A nanobody against a VRR-NUC domain protein, one substitution at a time

An asparagine, able both to donate and to accept hydrogen bonds, stands on a helix of the target, a VRR-NUC domain-containing protein from the Patescibacteria group. Around it lies a largely polar surface rich in lysine.

The target sequence is: MAKRGKIGQARHDGKVQQRLNHYKDQGFSVKADLPDRAKPRKIGGRIPDIVAKKGKQLIVEEIETASTKNSDKDQQTRLREGTKKLGGTFKIIIAK

The binder, a 120-residue nanobody, starts as: EVQLVESGGGLVQPGGSLTLSCAASGSSLSRYDMAWYRQAPGKKRELVAEIDTSGDKDYMDSVKGRFTISRDNAKNSVYLQMNSLRAEDTAVYYCAATRYLRGSGQSLHWGQGTLVTVSS

Folding the sequences together gives this model.
Amino acid sequence: MAKRGKIGQARHDGKVQQRLNHYKDQGFSVKADLPDRAKPRKIGGRIPDIVAKKGKQLIVEEIETASTKNSDKDQQTRLREGTKKLGGTFKIIIAK
Amino acid sequence: EVQLVESGGGLVQPGGSLTLSCAASGSSLSRYDMAWYRQAPGKKRELVAEIDTSGDKDYMDSVKGRFTISRDNAKNSVYLQMNSLRAEDTAVYYCAATRYLRGSGQSLHWGQGTLVTVSS
């Protein structure tokens, strides 16, 4: 996992929470990699930031900051390929 | 505003069982994700089990197969069945209710806790 400072980690986690709330409002079951929560299932051998499911829909999201968007390529690739094998949609979301 | 009251804690021998209950008032639980947390003396509070509004359940690894979370929206209640109890399960157990707000906010409510002691 790429390193973040305390401010970057707060931005990352805030965006993860925002995406969680968005999918919950849309009626998905959601797992999010946030403190004091059960972690999402591994996909492609990696733990994504967000896994959202509704019926047969599977959406997997990875949240990056400006400092991590270009240094997390192995994780992004594994998550993307693993999500595709499951018939889901993989997205990268940039936390500003 | 939802208010949560836990009950069912007590002293039990290792290998024993307890059922914790969490009764809600003031609002229906149907829109809340529900969870049980525990805190042992000198330790950080940790998530034990959760059940979302759709009924999906999840557990910390050390309690899988021994604990079962359930909800009964008609009784506005959530339960934790604890079997095969161990000394390390000794803690104050808290019920929590979460509703998600627009943006990144959330509404989080806690009960007062119920003590579970597992001791010979």

All structures and binding outcomes here are computer predictions, not laboratory measurements. Residues are numbered sequentially along each chain, without an antibody numbering scheme. Each step is compared with the parent sequence, meaning the best design up to that point.

The first step is L101I, in the binder's CDR3 loop. The starting design cannot be placed reliably on the target, so the leucine's partners are unknown. The predicted interface is likely worse than that of the parent sequence. The variant has no dependable placement either, leaving no contacts to explain the loss, and leucine stays.

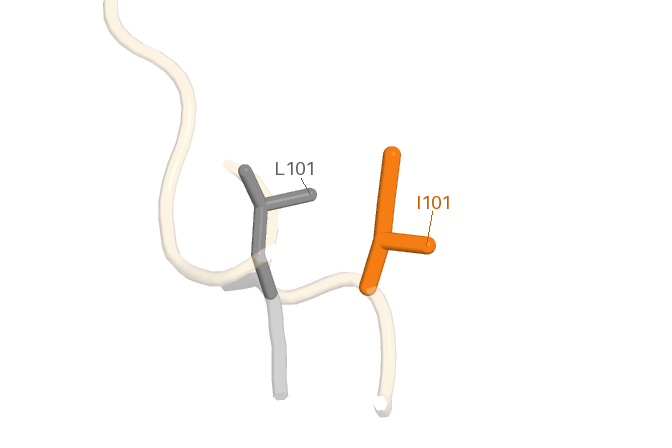
L101I, with the old binder laid onto the new pose, the old side chain gray and the new one orange; target residues, blue in other close-ups, are too distant to be drawn. In every panel, a dashed line is a polar contact in that particular model; the discussion ignores those that don't recur across predictions.

G103D replaces a CDR3 glycine whose contacts are equally uncertain. Bearing this substitution, the binder is expected to bind less strongly, and its position remains unresolved. Aspartate adds charge and restricts the backbone, but either explanation is only a guess.

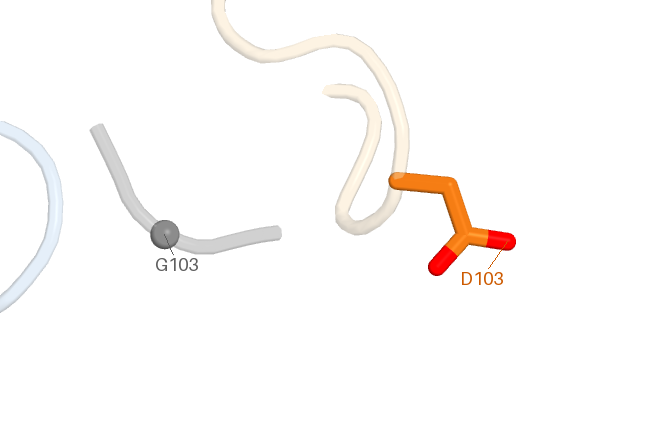
G103D, with the old binder laid onto the new pose and no target residue near enough to draw.

Y100R exchanges an aromatic CDR3 residue, also without assignable contacts, for a flexible, positively charged one. The variant shows reduced predicted binding and still does not settle on the target. Losing the ring may matter, though no contact supports that reading here.

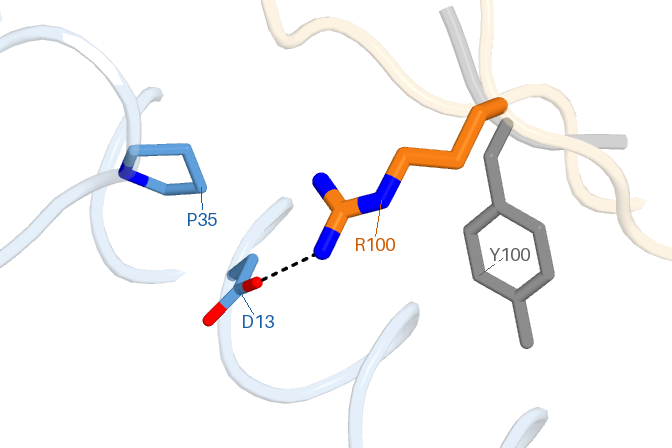
Y100R near target D13 and P35, with the old binder laid onto the new pose.

D56E lengthens an acidic CDR2 side chain, whose partners are unknown, by one methylene group. The prediction places it above the parent sequence, and E56 is carried forward. The binder now takes a well-defined position, in which E56 only grazes target S29. Extra reach may help, but so faint a contact does not fully explain the gain.

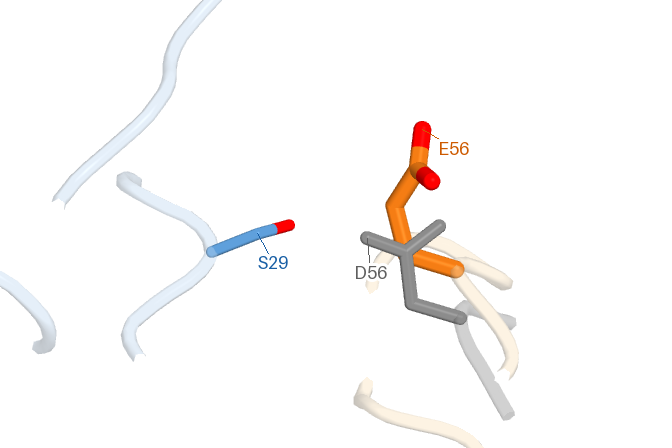
D56E beside target S29.

D33Y alters CDR1, where the aspartate forms a salt bridge with target K24. If this substitution is made, predicted binding is far poorer. The variant can no longer be placed with confidence. Tyrosine removes the negative charge and adds considerable bulk, and either change could disrupt the pairing with the lysine.

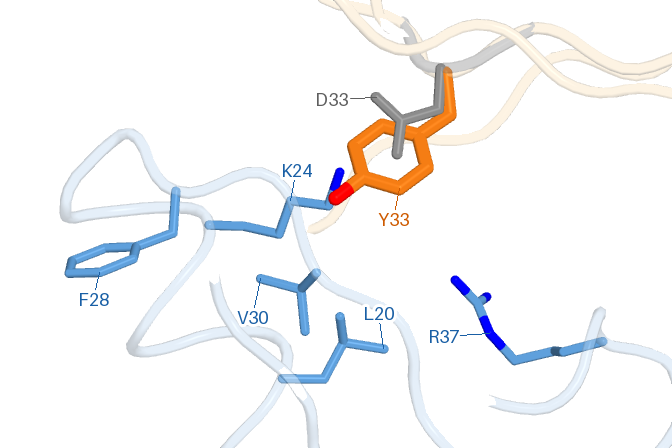
D33Y laid onto the earlier design's pose, among target L20, K24, F28, V30 and R37.

K57I changes a CDR2 lysine that makes no lasting contact with the target. The modelled interface is about as good as that of the parent sequence, which is retained. Isoleucine finds no steady partner either, which probably explains the tolerance. Elsewhere, binder Q106 loses a hydrogen bond to target Q17 at no evident cost.

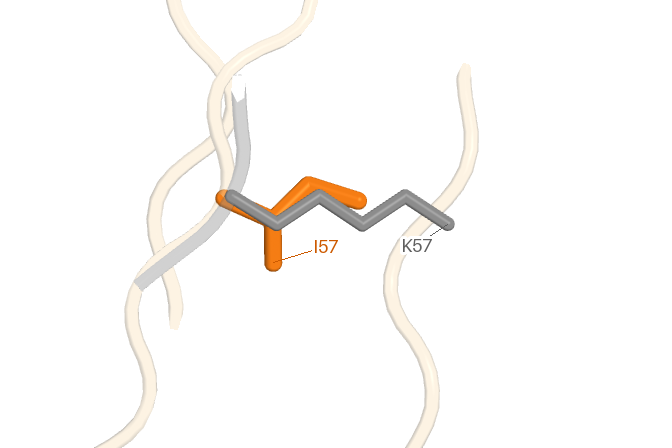
K57I, with no target residue near enough to draw.

S104E replaces a CDR3 serine that rests against Q17 and Q18 on the target helix. With glutamate here, the binder is predicted to bind far less strongly, and it loses its defined position. A long, charged side chain may be a poor match for a spot that serine fits closely.

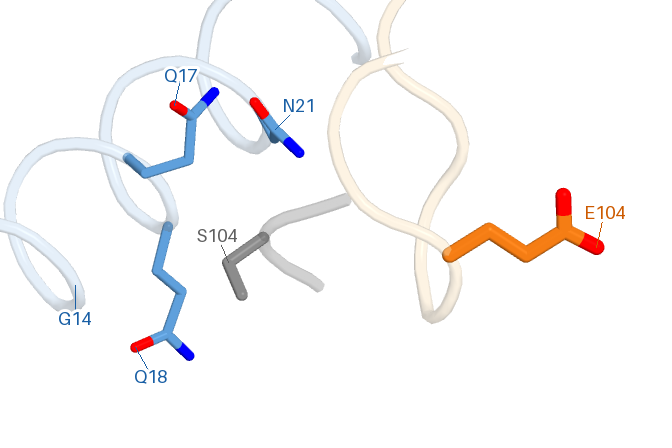
S104E laid onto the earlier design's pose, beside target G14, Q17, Q18 and N21.

S104K puts a positive charge at the same serine, next to the same two target glutamines. This variant shows greatly reduced binding in the prediction, again without a reliable placement. Since both charges fare badly, the difficulty is more plausibly one of size and shape than of sign.

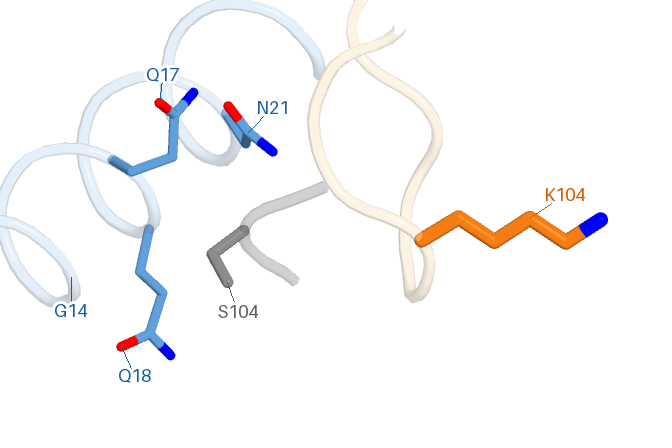
S104K laid onto the earlier design's pose, beside target G14, Q17, Q18 and N21.

E56Q removes the charge but keeps the length of the CDR2 glutamate that brushes target S29. The calculation places it roughly level with the parent sequence, so E56 stays. Glutamine touches S29 just as lightly, while binder D58 gains a salt bridge with target K31. In this setting, length seems to count for more than charge at position 56, although the new bridge could mask a loss.

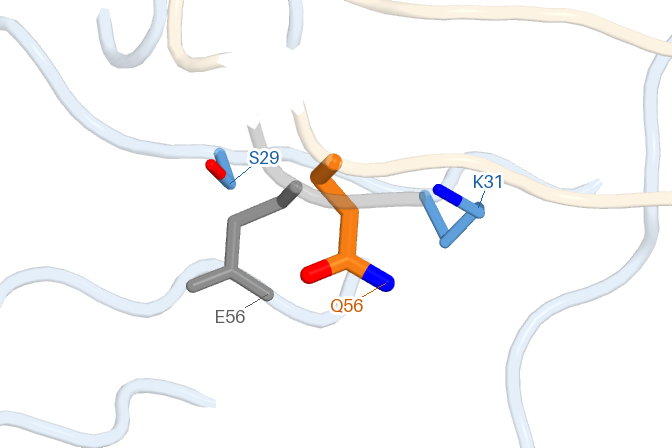
E56Q near target S29 and K31.

S104G removes the side chain that lies against target Q17 and Q18. With this change, binding is expected to be much poorer, and no trustworthy arrangement of the complex emerges. Excess bulk therefore cannot be the whole story at this position. Glycine offers less surface for packing and frees the backbone, so serine may both fill the space and steady the loop.

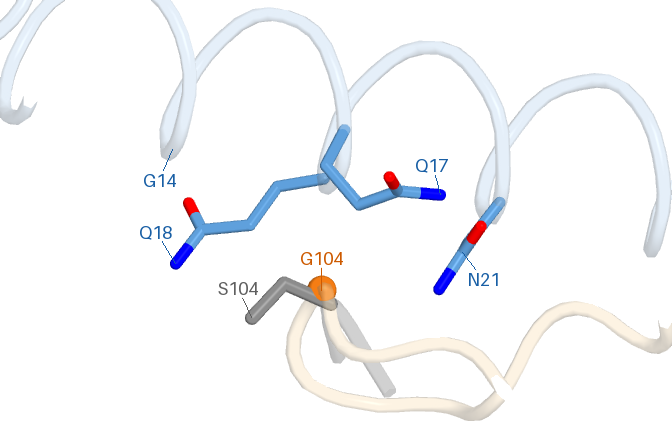
S104G with target G14, Q17, Q18 and N21.

Y100F takes the hydroxyl from a CDR3 tyrosine that now nestles among target L20, N21, K24 and R37 and hydrogen-bonds to R37. The computed interface is about equal to that of the parent sequence, and tyrosine is kept. Phenylalanine preserves all four packing partners but gives up the hydrogen bond, and binder Q106 loses its bond to target Q17. The ring appears to do most of the work. Lysine and arginine are charged at their tips, but their hydrocarbon stems make good surfaces for an aromatic group.

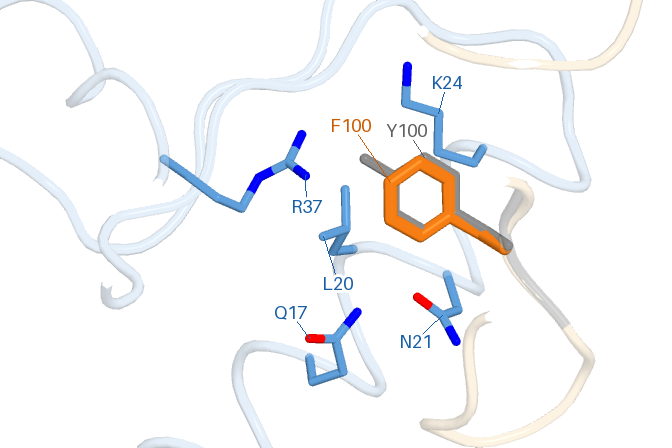
Y100F among target Q17, L20, N21, K24 and R37.

D58W puts a large aromatic residue in place of a CDR2 aspartate that leans on target K31. Bearing it, the binder is predicted to bind far more strongly, and W58 joins E56 in the parent sequence. Tryptophan covers K31 and extends to target A38. Binder E56 also gains a hydrogen bond to target S29 and a salt bridge with target K53, while the hydrogen bonds from binder S54 to S29 and from binder Q106 to target Q17 disappear. The benefit probably combines broader packing with this rearrangement of neighbouring contacts.

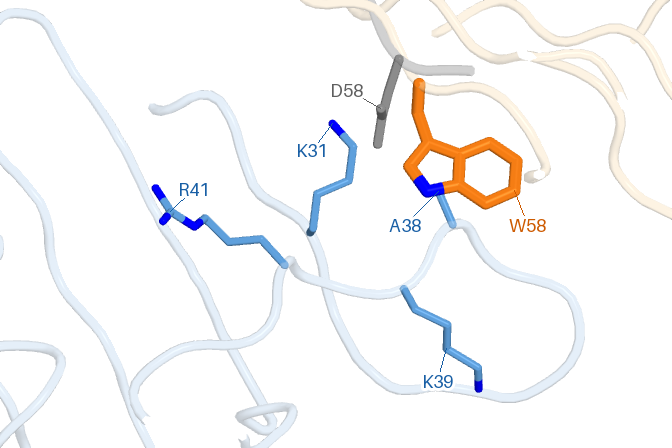
D58W with target K31, A38, K39 and R41.

Y100N puts a small amide where the CDR3 ring meets target L20, N21, K24 and R37. The variant shows sharply reduced predicted binding and has no clear position on the target. With phenylalanine tolerated and both arginine and asparagine disfavored, the simplest inference is that this position needs an aromatic ring.

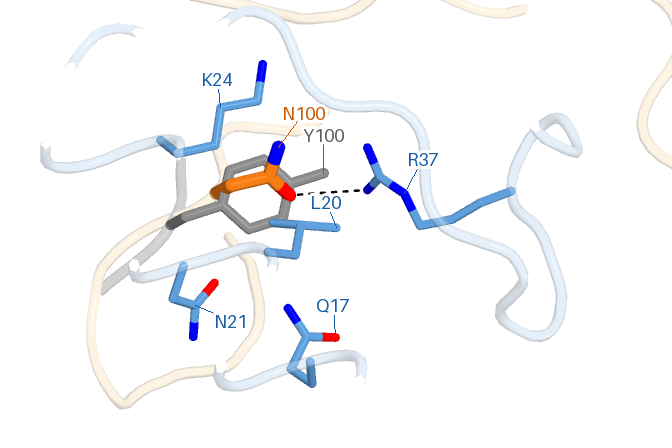
Y100N with target Q17, L20, N21, K24 and R37.

L101K changes a CDR3 leucine that hydrogen-bonds to target N21 through its backbone. The prediction places it far below the parent sequence. The backbone bond survives, but binder S104 loses its contact with target Q18. That difference hardly accounts for so large a drop. Since isoleucine also fares worse, leucine's particular shape may help organize the loop.

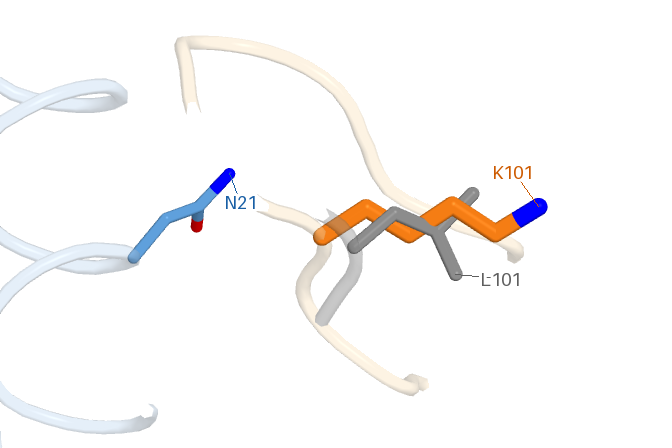
L101K beside target N21.

E56H replaces the CDR2 glutamate, which now has a hydrogen bond to target S29 and a salt bridge with target K53. If this substitution is made, modelled binding is poorer. Histidine makes neither interaction and merely skims S29. A long, flexible polar side chain seems to suit this position, and its charge may matter more once K53 is engaged, though glutamine is untested alongside W58.

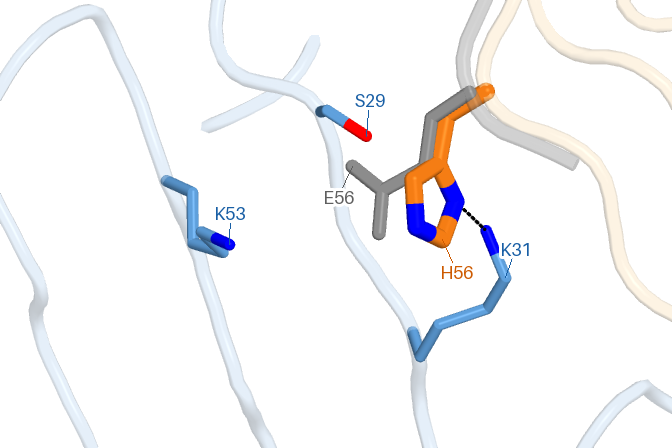
E56H with target S29, K31 and K53.

D33Y comes up again, now with W58 present and the CDR1 aspartate still paired with target K24. The predicted interface is far worse than that of the parent sequence. Once more the binder cannot be placed reliably, suggesting that better packing in CDR2 does not make up for disturbing this charge pair.

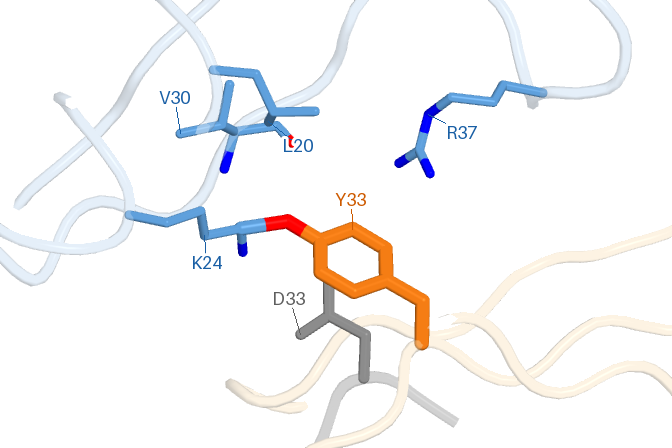
D33Y with target L20, K24, V30 and R37.

S104P introduces a rigid ring where the CDR3 serine contacts target Q17 and Q18. Carrying proline, the binder is expected to bind less strongly, though the loss is smaller than with glutamate, lysine or glycine. Proline keeps the contact with Q17 but not Q18. Its compact side chain may reproduce part of serine's fit, while lacking the hydroxyl and constraining the backbone differently.

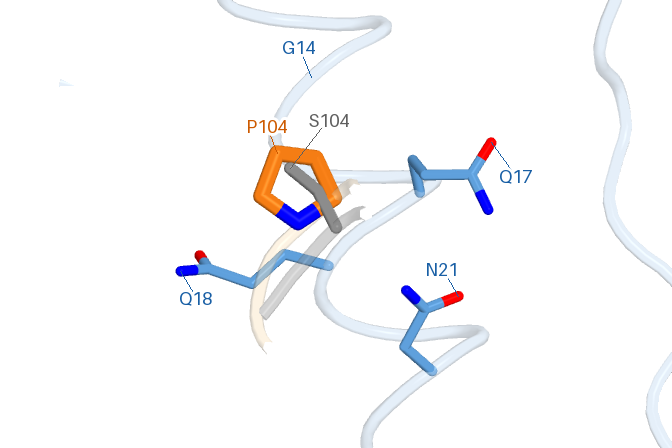
S104P with target G14, Q17, Q18 and N21.

S54N enlarges a CDR2 serine that makes only glancing contact with target S29. The variant shows improved predicted binding and becomes the parent sequence. Asparagine hydrogen-bonds both to S29 and to the backbone of target G27, while binder E56 trades its own hydrogen bond to S29 for a packing contact. The longer amide probably helps by reaching two partners at once.

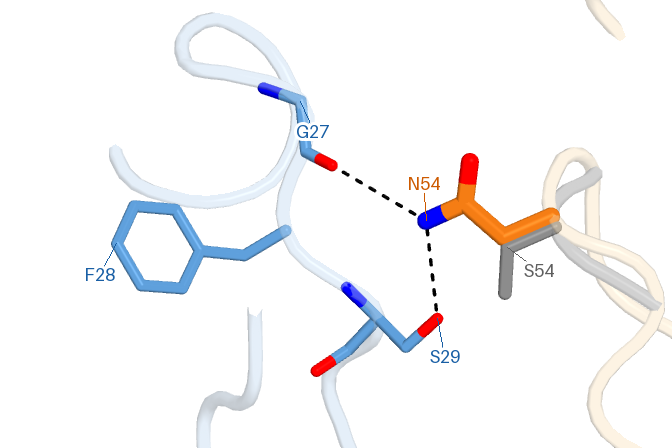
S54N with target G27, F28 and S29.

W58D restores aspartate where the CDR2 tryptophan lies across target K31 and A38. The calculation places it below the parent sequence, so tryptophan stays. Aspartate still touches K31 but no longer reaches A38. This supports the idea that a broad surface serves better here than a negative charge, even beside a lysine.

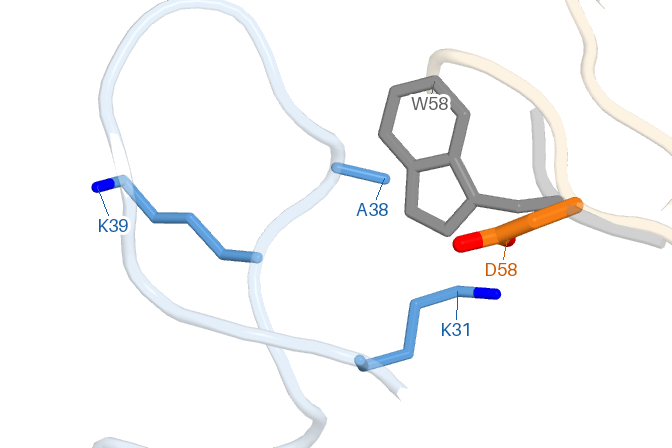
W58D with target K31, A38 and K39.

The best design of the series is S54N/D56E/D58W, which has a confidently modelled interface and is predicted to bind far better than the start.

Its sequence is: EVQLVESGGGLVQPGGSLTLSCAASGSSLSRYDMAWYRQAPGKKRELVAEIDTNGEKWYMDSVKGRFTISRDNAKNSVYLQMNSLRAEDTAVYYCAATRYLRGSGQSLHWGQGTLVTVSS

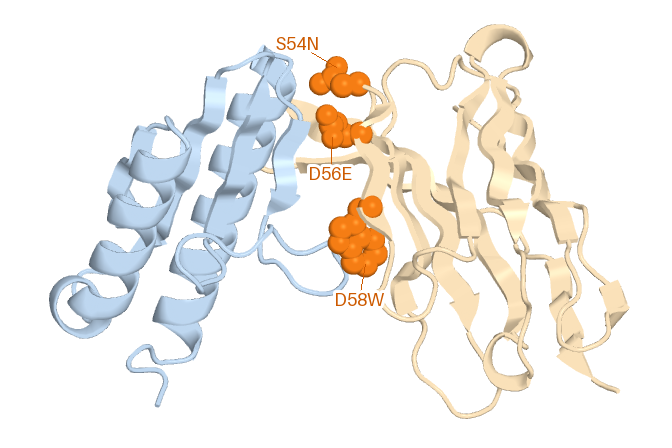
The whole final complex, with the target pale blue, the binder pale orange and the side chains that differ from the start as orange spheres.

Along the target helix, the predictions favor an aromatic ring at binder position 100, either tyrosine or phenylalanine, set among target L20, N21, K24 and the loop residue R37. They favor aspartate at binder position 33, paired with target K24, and serine at 104, against target Q17 and Q18. The helix asparagine, N21, hydrogen-bonds to the backbone of binder L101, G103 and G105, so the shape of CDR3 probably matters as much as its side chains. That argues for keeping leucine at 101 and glycine at 103.

Across the target's strands and loops, the predictions favor a CDR2 with reach: asparagine at 54 for target G27 and S29, glutamate at 56 for target S29 and K53, and tryptophan at 58 for target K31 and A38. In the final model, binder E50 also pairs with target K31, binder D52 hydrogen-bonds to target S29, binder Y37 bonds to the backbone of target D36, and binder L47 rests on target R37 and A38. None of these four is varied, so their importance is untested.

The predictions weigh against tyrosine at binder position 33, losing the ring at 100, and replacing serine 104 with a long charged residue, glycine or proline. They also disfavor aspartate or histidine at 56 and aspartate at 58, while position 57 tolerates isoleucine. Despite its many lysines, this surface appears to reward negative charge only where it is well placed, and elsewhere to prefer aromatic packing and a close fit.